# Designing a nanobody against an acyl-CoA thioesterase

An arginine, long and positively charged, stands beside a patch of valines, leucine and alanine on the strands of an acyl-CoA thioesterase from a Xanthomonadales bacterium. This surface is the target, and the binder is a nanobody of 126 residues.

Target sequence: MIAPVLRRSVIDTAERAGPIHPRQTGRRWDNGQPHCTTRDPMSEGTLLIEHEVEVRWRDLDAYNHVNNASFLTFLEEARVRWFGTLPGPWRGPDGEPVLARIETSFKRSIGHPSTVVVRLHAVRAGNTSLVLGHRIEDRRSGEVCADGLTVLVWVSPEDGRPVPLPAMVRRAVAGESMA

Starting nanobody: QVQLVESGGGLVQAGGSLRLSCAASGRTFDDYAMGWFRQAPGKEREIVGAIDDVLGRTYYADSVRGRVTISRDYAQNTVYLQMNSLKPEDTAVYYCAAISYLNLRNIRRPSAYDYWGQGTQVTVSS

Computed backbone of the complex, before any changes:
Amino acid sequence: MIAPVLRRSVIDTAERAGPIHPRQTGRRWDNGQPHCTTRDPMSEGTLLIEHEVEVRWRDLDAYNHVNNASFLTFLEEARVRWFGTLPGPWRGPDGEPVLARIETSFKRSIGHPSTVVVRLHAVRAGNTSLVLGHRIEDRRSGEVCADGLTVLVWVSPEDGRPVPLPAMVRRAVAGESMA
Amino acid sequence: QVQLVESGGGLVQAGGSLRLSCAASGRTFDDYAMGWFRQAPGKEREIVGAIDDVLGRTYYADSVRGRVTISRDYAQNTVYLQMNSLKPEDTAVYYCAAISYLNLRNIRRPSAYDYWGQGTQVTVSS
């Protein structure tokens, strides 16, 4: 896919999330494309949601760019939106998701006015955990502004211990339709 | 219930090499990161290194950096600790342990690990 127009932007070098978590440098996807030397592990697996976010004036920092913390808010909204698309309860007395880890690379700054597209993919599903690949793109230019991984763990509300993923979550990440 | 069983310990001469194995039950690597710890006589249990199973990243204690390698085999559900250039001070009981993704910031702390193997003895003669 060729972007129709490239824009140059000032890259915000503000802090990264998750300072005590190790970084992942490996690649987990193969797109099969002719120009194929670049892979994006965050786009492997089942696409769960594409969610558009209009950047608000409130999202900006003192340099007129989207604050890096606001990127995490965009990601959270996309997750909540995805949960809302599920055909049944994704949390309850038997389990609820908690955010265990989030790693994000900030690749391009985002200005105002603009709209970004947040994409979430199911990269790996364990018995009790779900790894999402996330990507935030500028809608107009198609450029990737941020990408990374989000790790969710379903836990018991009673004692905080990990519990199995709900069935509807497991089906959604496997790409199955629910009846 | 996670079960972990270490093997591969033994007696080795200083400068030698040894590979420890930890067989894990079920789909442990899907939900847990894995750590290797050691406890020398009269000392506290200390981290040797760990592998984060989301992206396969590894961490090593400074005392062993450059001399050990942690790896895993998903098909065999086994994690390995390759130790090279062994010194007498590496003599200890070595333990494999599993830690939840919820506790990764405490990956160096034994108290953060939910499951432990019974340990395997490594003795390095001078």

That arginine is target Arg101. Numbering runs sequentially along each chain and follows no antibody scheme. All structures and binding outcomes here are computed predictions, with no experiment behind them. Each candidate is made from, and compared with, the parent sequence, meaning the best design so far.

## Candidate 1

Problem: What happens when the binder's CDR3 takes the replacement Tyr101 to Asp?

Solution: Predicted affinity decreases. Tyrosine rests against target Ser129 and Val151. Aspartate keeps the Val151 contact and forms a salt bridge with target Arg101, but the pose shifts and binder Val54 loses Val151. The new charge pair apparently cannot make up for the lost packing.

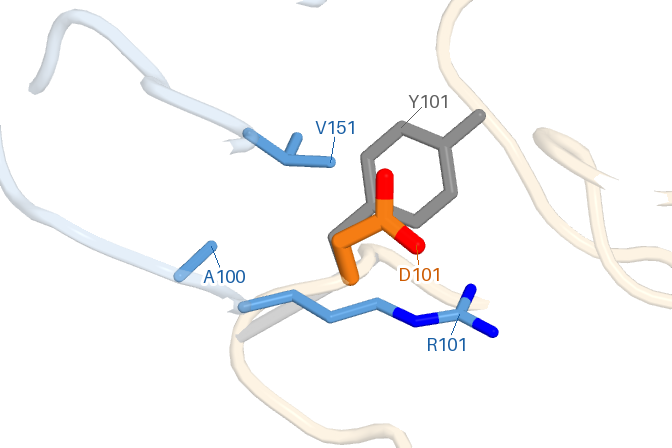
Binder Tyr101 to Asp, with the old side chain in gray, the new one in orange, and target Ala100, Arg101 and Val151 in blue. These views use one predicted model apiece and draw its polar contacts as dashes; the text follows the consensus of the predictions, so the two can differ.

## Candidate 2

Problem: How does the binder fare with Leu55 to Glu in CDR2?

Solution: Its predicted affinity decreases. Leucine lies against target Leu149, whereas glutamate loses that contact and sits near target Glu103 in a different pose. Trading a hydrophobic contact for two neighboring negative charges is the likely cost.

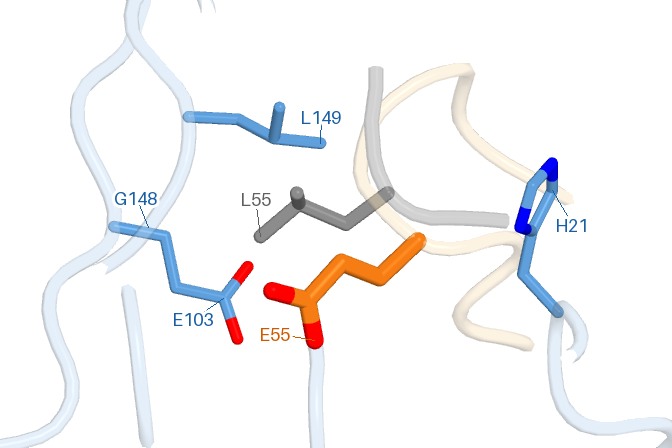
Binder Leu55 to Glu, with target His21, Glu103 and Leu149.

## Candidate 3

Problem: What follows from combining binder Val54 to Glu, Arg57 to Gln and Tyr59 to Val in CDR2 with Arg105 to Phe in CDR3?

Solution: Predicted affinity decreases sharply, and the binder cannot be placed reliably. In the parent sequence, Val54 touches target Val131 and Val151, while Arg57 pairs with target Glu103 and hydrogen bonds to the backbone of target Pro22. Tyr59 and Arg105 have no stable partners. Disrupting the first two positions is a plausible cause, though no replacement is tested alone.

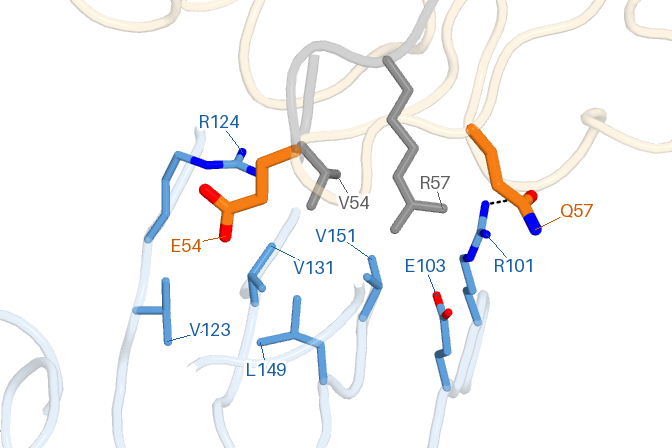
Binder Val54 to Glu and Arg57 to Gln, with target Glu103, Val131 and Val151.

## Candidate 4

Problem: What is the joint effect of binder Val54 to Pro, Tyr59 to Phe, Leu102 to Tyr and Arg105 to Thr?

Solution: There is a large decrease in predicted affinity, with no dependable pose. In the parent sequence, Leu102 in CDR3 covers target Ala100 and Val153. Tyrosine may fit there poorly, or proline may distort CDR2, but the four effects cannot be separated.

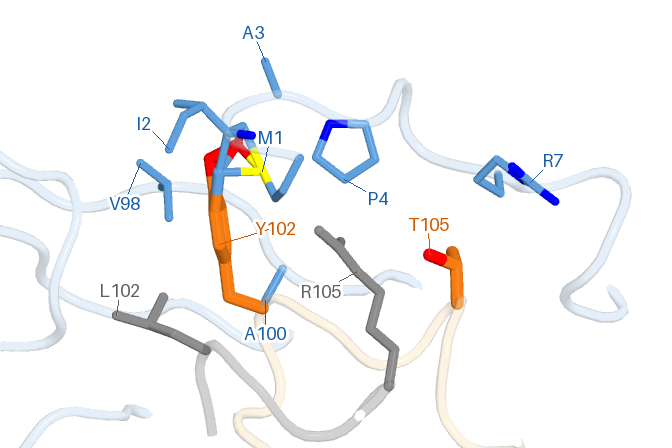
Binder Leu102 to Tyr and Arg105 to Thr, with target Met1, Arg7, Val98 and Ala100.

## Candidate 5

Problem: What does Asp31 to Thr do in the binder's CDR1?

Solution: Predicted affinity decreases steeply. Aspartate nestles against the target loop from Gly126 to Thr128, hydrogen bonding to the backbones of target Asn127, Thr128 and Ser129 and to the latter two side chains. Threonine yields no trustworthy pose, probably because one hydroxyl cannot accept as many bonds as a carboxylate.

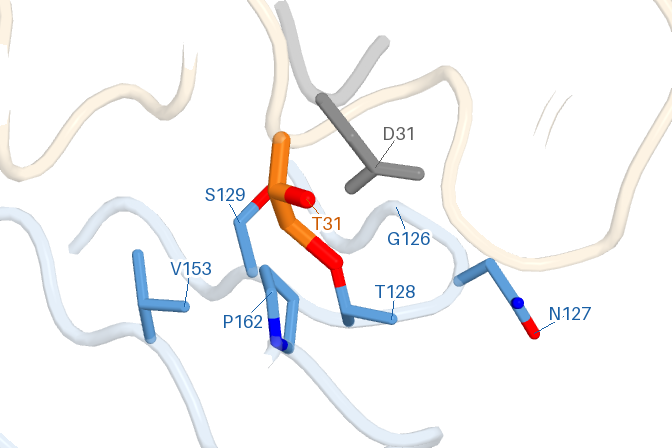
Binder Asp31 to Thr, with target Gly126, Asn127, Thr128 and Ser129.

## Candidate 6

Problem: How does the design respond to binder Leu102 to Asn?

Solution: Predicted affinity decreases greatly, and the pose becomes uncertain. Asparagine is close to leucine in size, so its polar amide seems the likely mismatch with target Ala100 and Val153, whose side chains offer no hydrogen bonds.

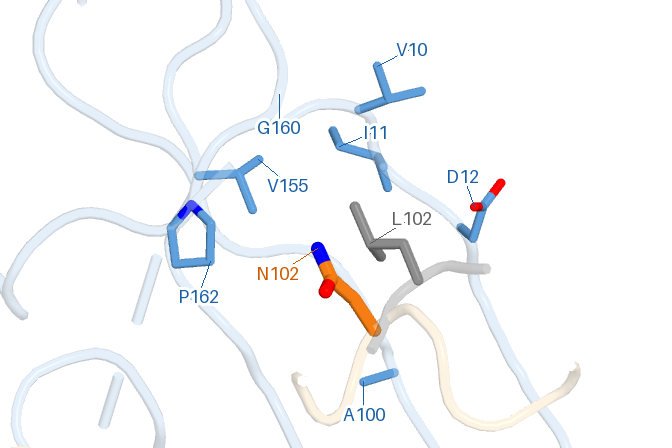
Binder Leu102 to Asn, with target Ala100, Val155 and Pro162.

## Candidate 7

Problem: What comes of binder Val54 to Leu, Arg57 to Tyr, Leu104 to Ile and Arg105 to Phe together?

Solution: A large decrease in predicted affinity follows, without a reliable pose. Tyrosine cannot reproduce the salt bridge from Arg57 to target Glu103. Reshaping Val54, or Leu104 where it leans on target Arg101, could also disturb packing. Which replacement matters most remains open.

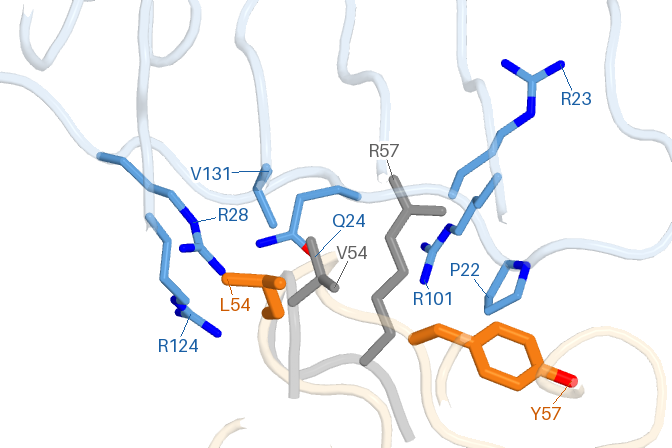
Binder Arg57 to Tyr and Val54 to Leu, overlaid on the parent pose, with target Pro22, Gln24 and Val131.

## Candidate 8

Problem: What is the result of binder Leu102 to Asp?

Solution: Predicted affinity decreases sharply, leaving no convincing pose. Taking leucine's place against target Ala100 and Val153 would strip water from a charged group. Together with asparagine, this suggests the patch disfavors small polar side chains.

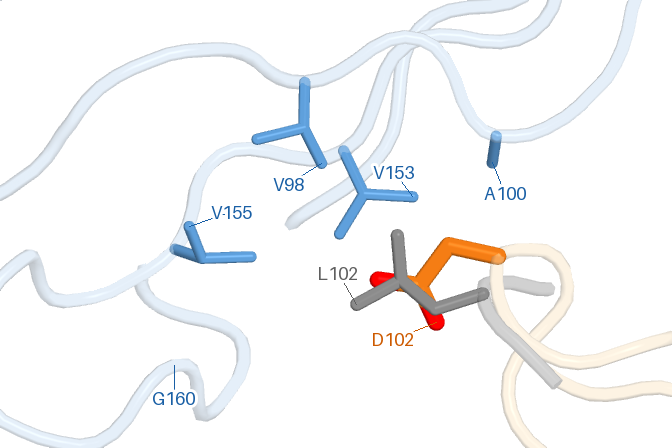
Binder Leu102 to Asp, overlaid on the parent pose, with target Val98, Ala100 and Val153.

## Candidate 9

Problem: What happens with binder Leu55 to Phe?

Solution: Predicted affinity increases, and this candidate becomes the parent sequence. Leucine reaches only target Leu149, while phenylalanine also meets Arg101, Glu103 and Val151. As the pose shifts, binder Asp53 gains a salt bridge to target Arg124, although binder Asp52 loses its bridge to Arg101 and binder Val54 leaves Val151. The ring's broader coverage of the strands plausibly outweighs those losses.

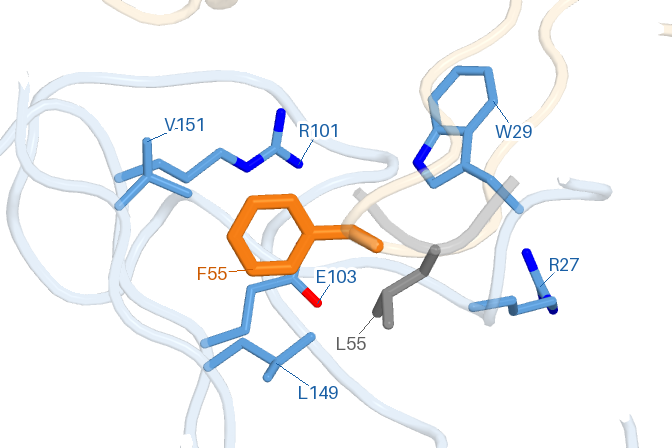
Binder Leu55 to Phe, with target Arg101, Glu103, Leu149 and Val151.

## Candidate 10

Problem: With Phe55 in place, how does binder Leu102 to Phe fare?

Solution: Predicted affinity decreases. The ring keeps target Ala100 and Val153 and adds Val98, and a shifted pose brings binder Arg27 against target Gly126 and Asn127. These added contacts do not explain the decrease. Leu102 stays.

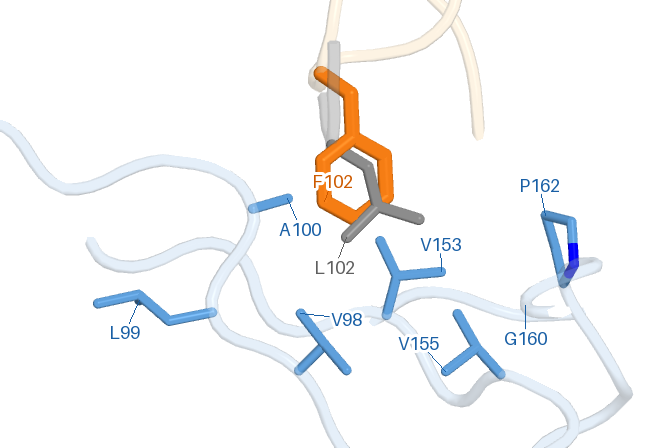
Binder Leu102 to Phe, with target Val98, Ala100 and Val153.

## Candidate 11

Problem: What does Gly56 to Lys do in the binder's CDR2?

Solution: The replacement increases predicted affinity and is carried forward. Glycine only grazes target Arg28, and lysine brushes both Arg28 and Asp40. The pose shifts, but such faint contacts give no clear explanation.

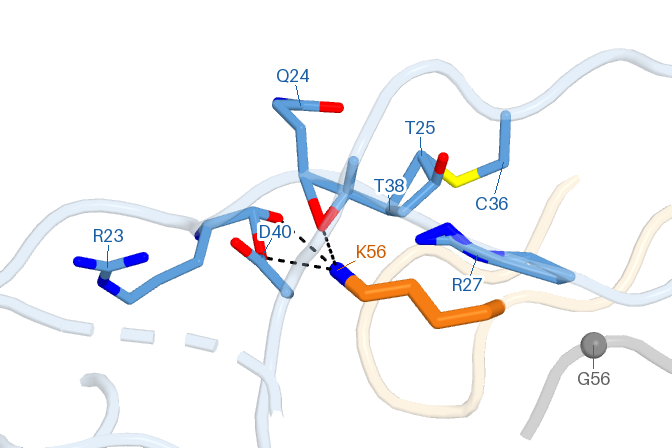
Binder Gly56 to Lys, with target Arg23, Gln24, Arg27 and Asp40.

## Candidate 12

Problem: What follows from binder Asp31 to Phe?

Solution: Predicted affinity decreases greatly, and no reliable pose emerges. The phenyl ring cannot supply aspartate's hydrogen bonds to target Asn127, Thr128 and Ser129. As with threonine, the missing carboxylate is the probable cause.

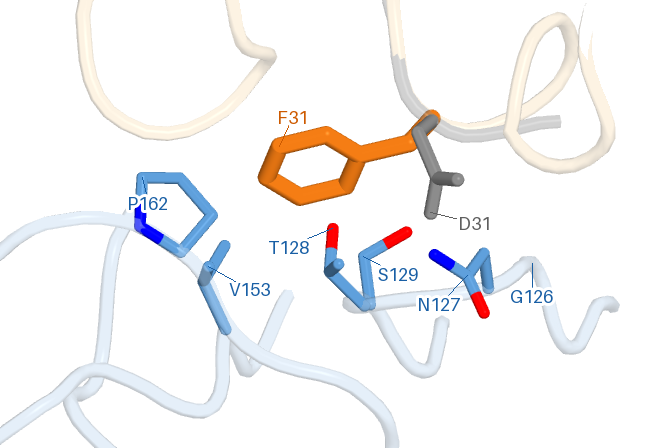
Binder Asp31 to Phe, overlaid on the parent pose, with target Gly126 through Ser129.

## Candidate 13

Problem: How does binder Tyr101 to Trp compare with the parent sequence?

Solution: Predicted affinity decreases. Tyrosine now rests on target Val151 alone, and tryptophan adds Val153. The pose shifts and restores the salt bridge between binder Asp52 and target Arg101, so the contacts leave the decrease unexplained.

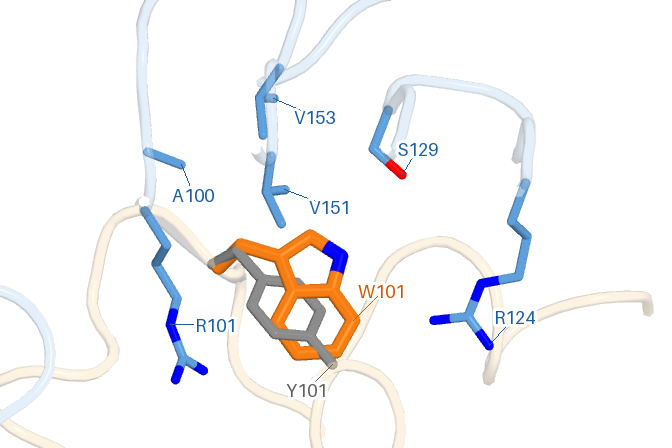
Binder Tyr101 to Trp, with target Arg101, Val151 and Val153.

## Candidate 14

Problem: What is the effect of binder Tyr101 to Ile?

Solution: Predicted affinity decreases steeply. Isoleucine touches target Val153 as well as Val151, and binder Asp52 regains target Arg101. In the shifted pose, target Arg124 gains contacts with binder Tyr74 but loses its salt bridge to binder Asp53. That loss may contribute, and the three replacements at this position together suggest that tyrosine's particular shape matters.

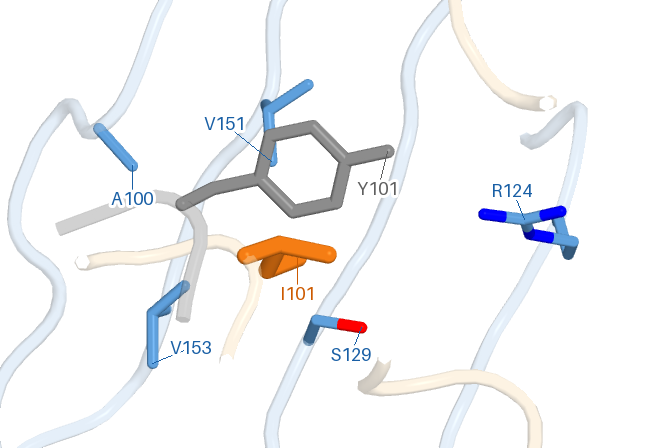
Binder Tyr101 to Ile, with target Arg124, Val151 and Val153.

## Candidate 15

Problem: What comes of binder Ile51 to Tyr and Phe55 to Trp in CDR2, with Leu102 to Trp and Arg105 to Asp in CDR3?

Solution: Predicted affinity increases, and all four replacements are kept. Trp55 retains phenylalanine's contacts and adds a hydrogen bond to target Glu103. Trp102 covers target Val98, Ala100 and Val153, as leucine by now does, and also reaches Val155. Asp105 forms a salt bridge with target Arg101, where arginine had no steady partner, while Tyr51 gives up isoleucine's contact with target His35.

The pose shifts, bringing binder Asp30 into a salt bridge with target Arg124, binder Asp53 against that same arginine, and binder Val54 onto target Leu149. Wider packing and better charge pairing may both help, but no single replacement can take the credit.

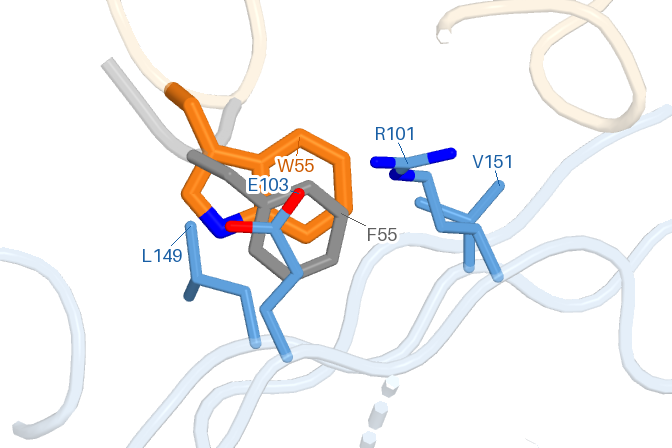
Binder Phe55 to Trp, with target Arg101, Glu103, Leu149 and Val151.

## What does this target want from a binder?

Candidate 15 is the best design overall, with predicted affinity far above the start and a confidently modelled interface. It carries Tyr51, Trp55, Lys56, Trp102 and Asp105.

Final nanobody: QVQLVESGGGLVQAGGSLRLSCAASGRTFDDYAMGWFRQAPGKEREIVGAYDDVWKRTYYADSVRGRVTISRDYAQNTVYLQMNSLKPEDTAVYYCAAISYWNLDNIRRPSAYDYWGQGTQVTVSS

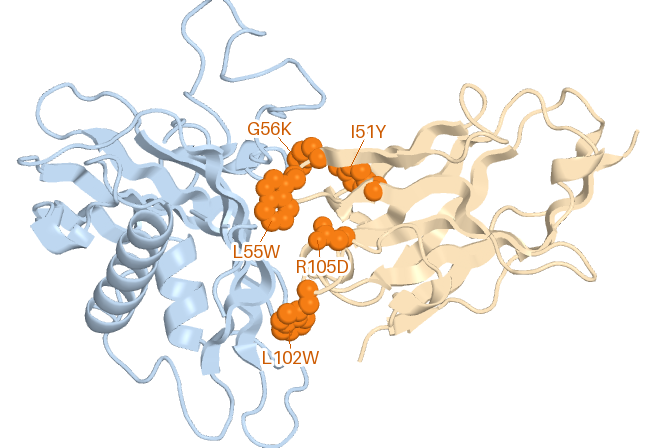
The final complex, with the target in pale blue, the binder in pale orange and side chains that differ from the start as orange spheres.

The predictions favor aspartate at binder position 31, hydrogen bonded to target Asn127 through Ser129. Over the hydrophobic strands, they favor keeping binder Val54 and placing an aromatic ring at 55. Binder position 102 suits leucine, or tryptophan within the final combination, although phenylalanine alone lowers predicted affinity. Tyrosine remains preferred at binder 101, even though it is not among the final design's main contacts.

Around this core, the favored design pairs opposite charges: binder Asp30 and Asp53 with target Arg124, binder Arg57 with target Glu103, and binder Asp105 with target Arg101. The predictions argue against removing the binder's carboxylate at 31, putting an acid at 55, or placing small polar side chains at 102.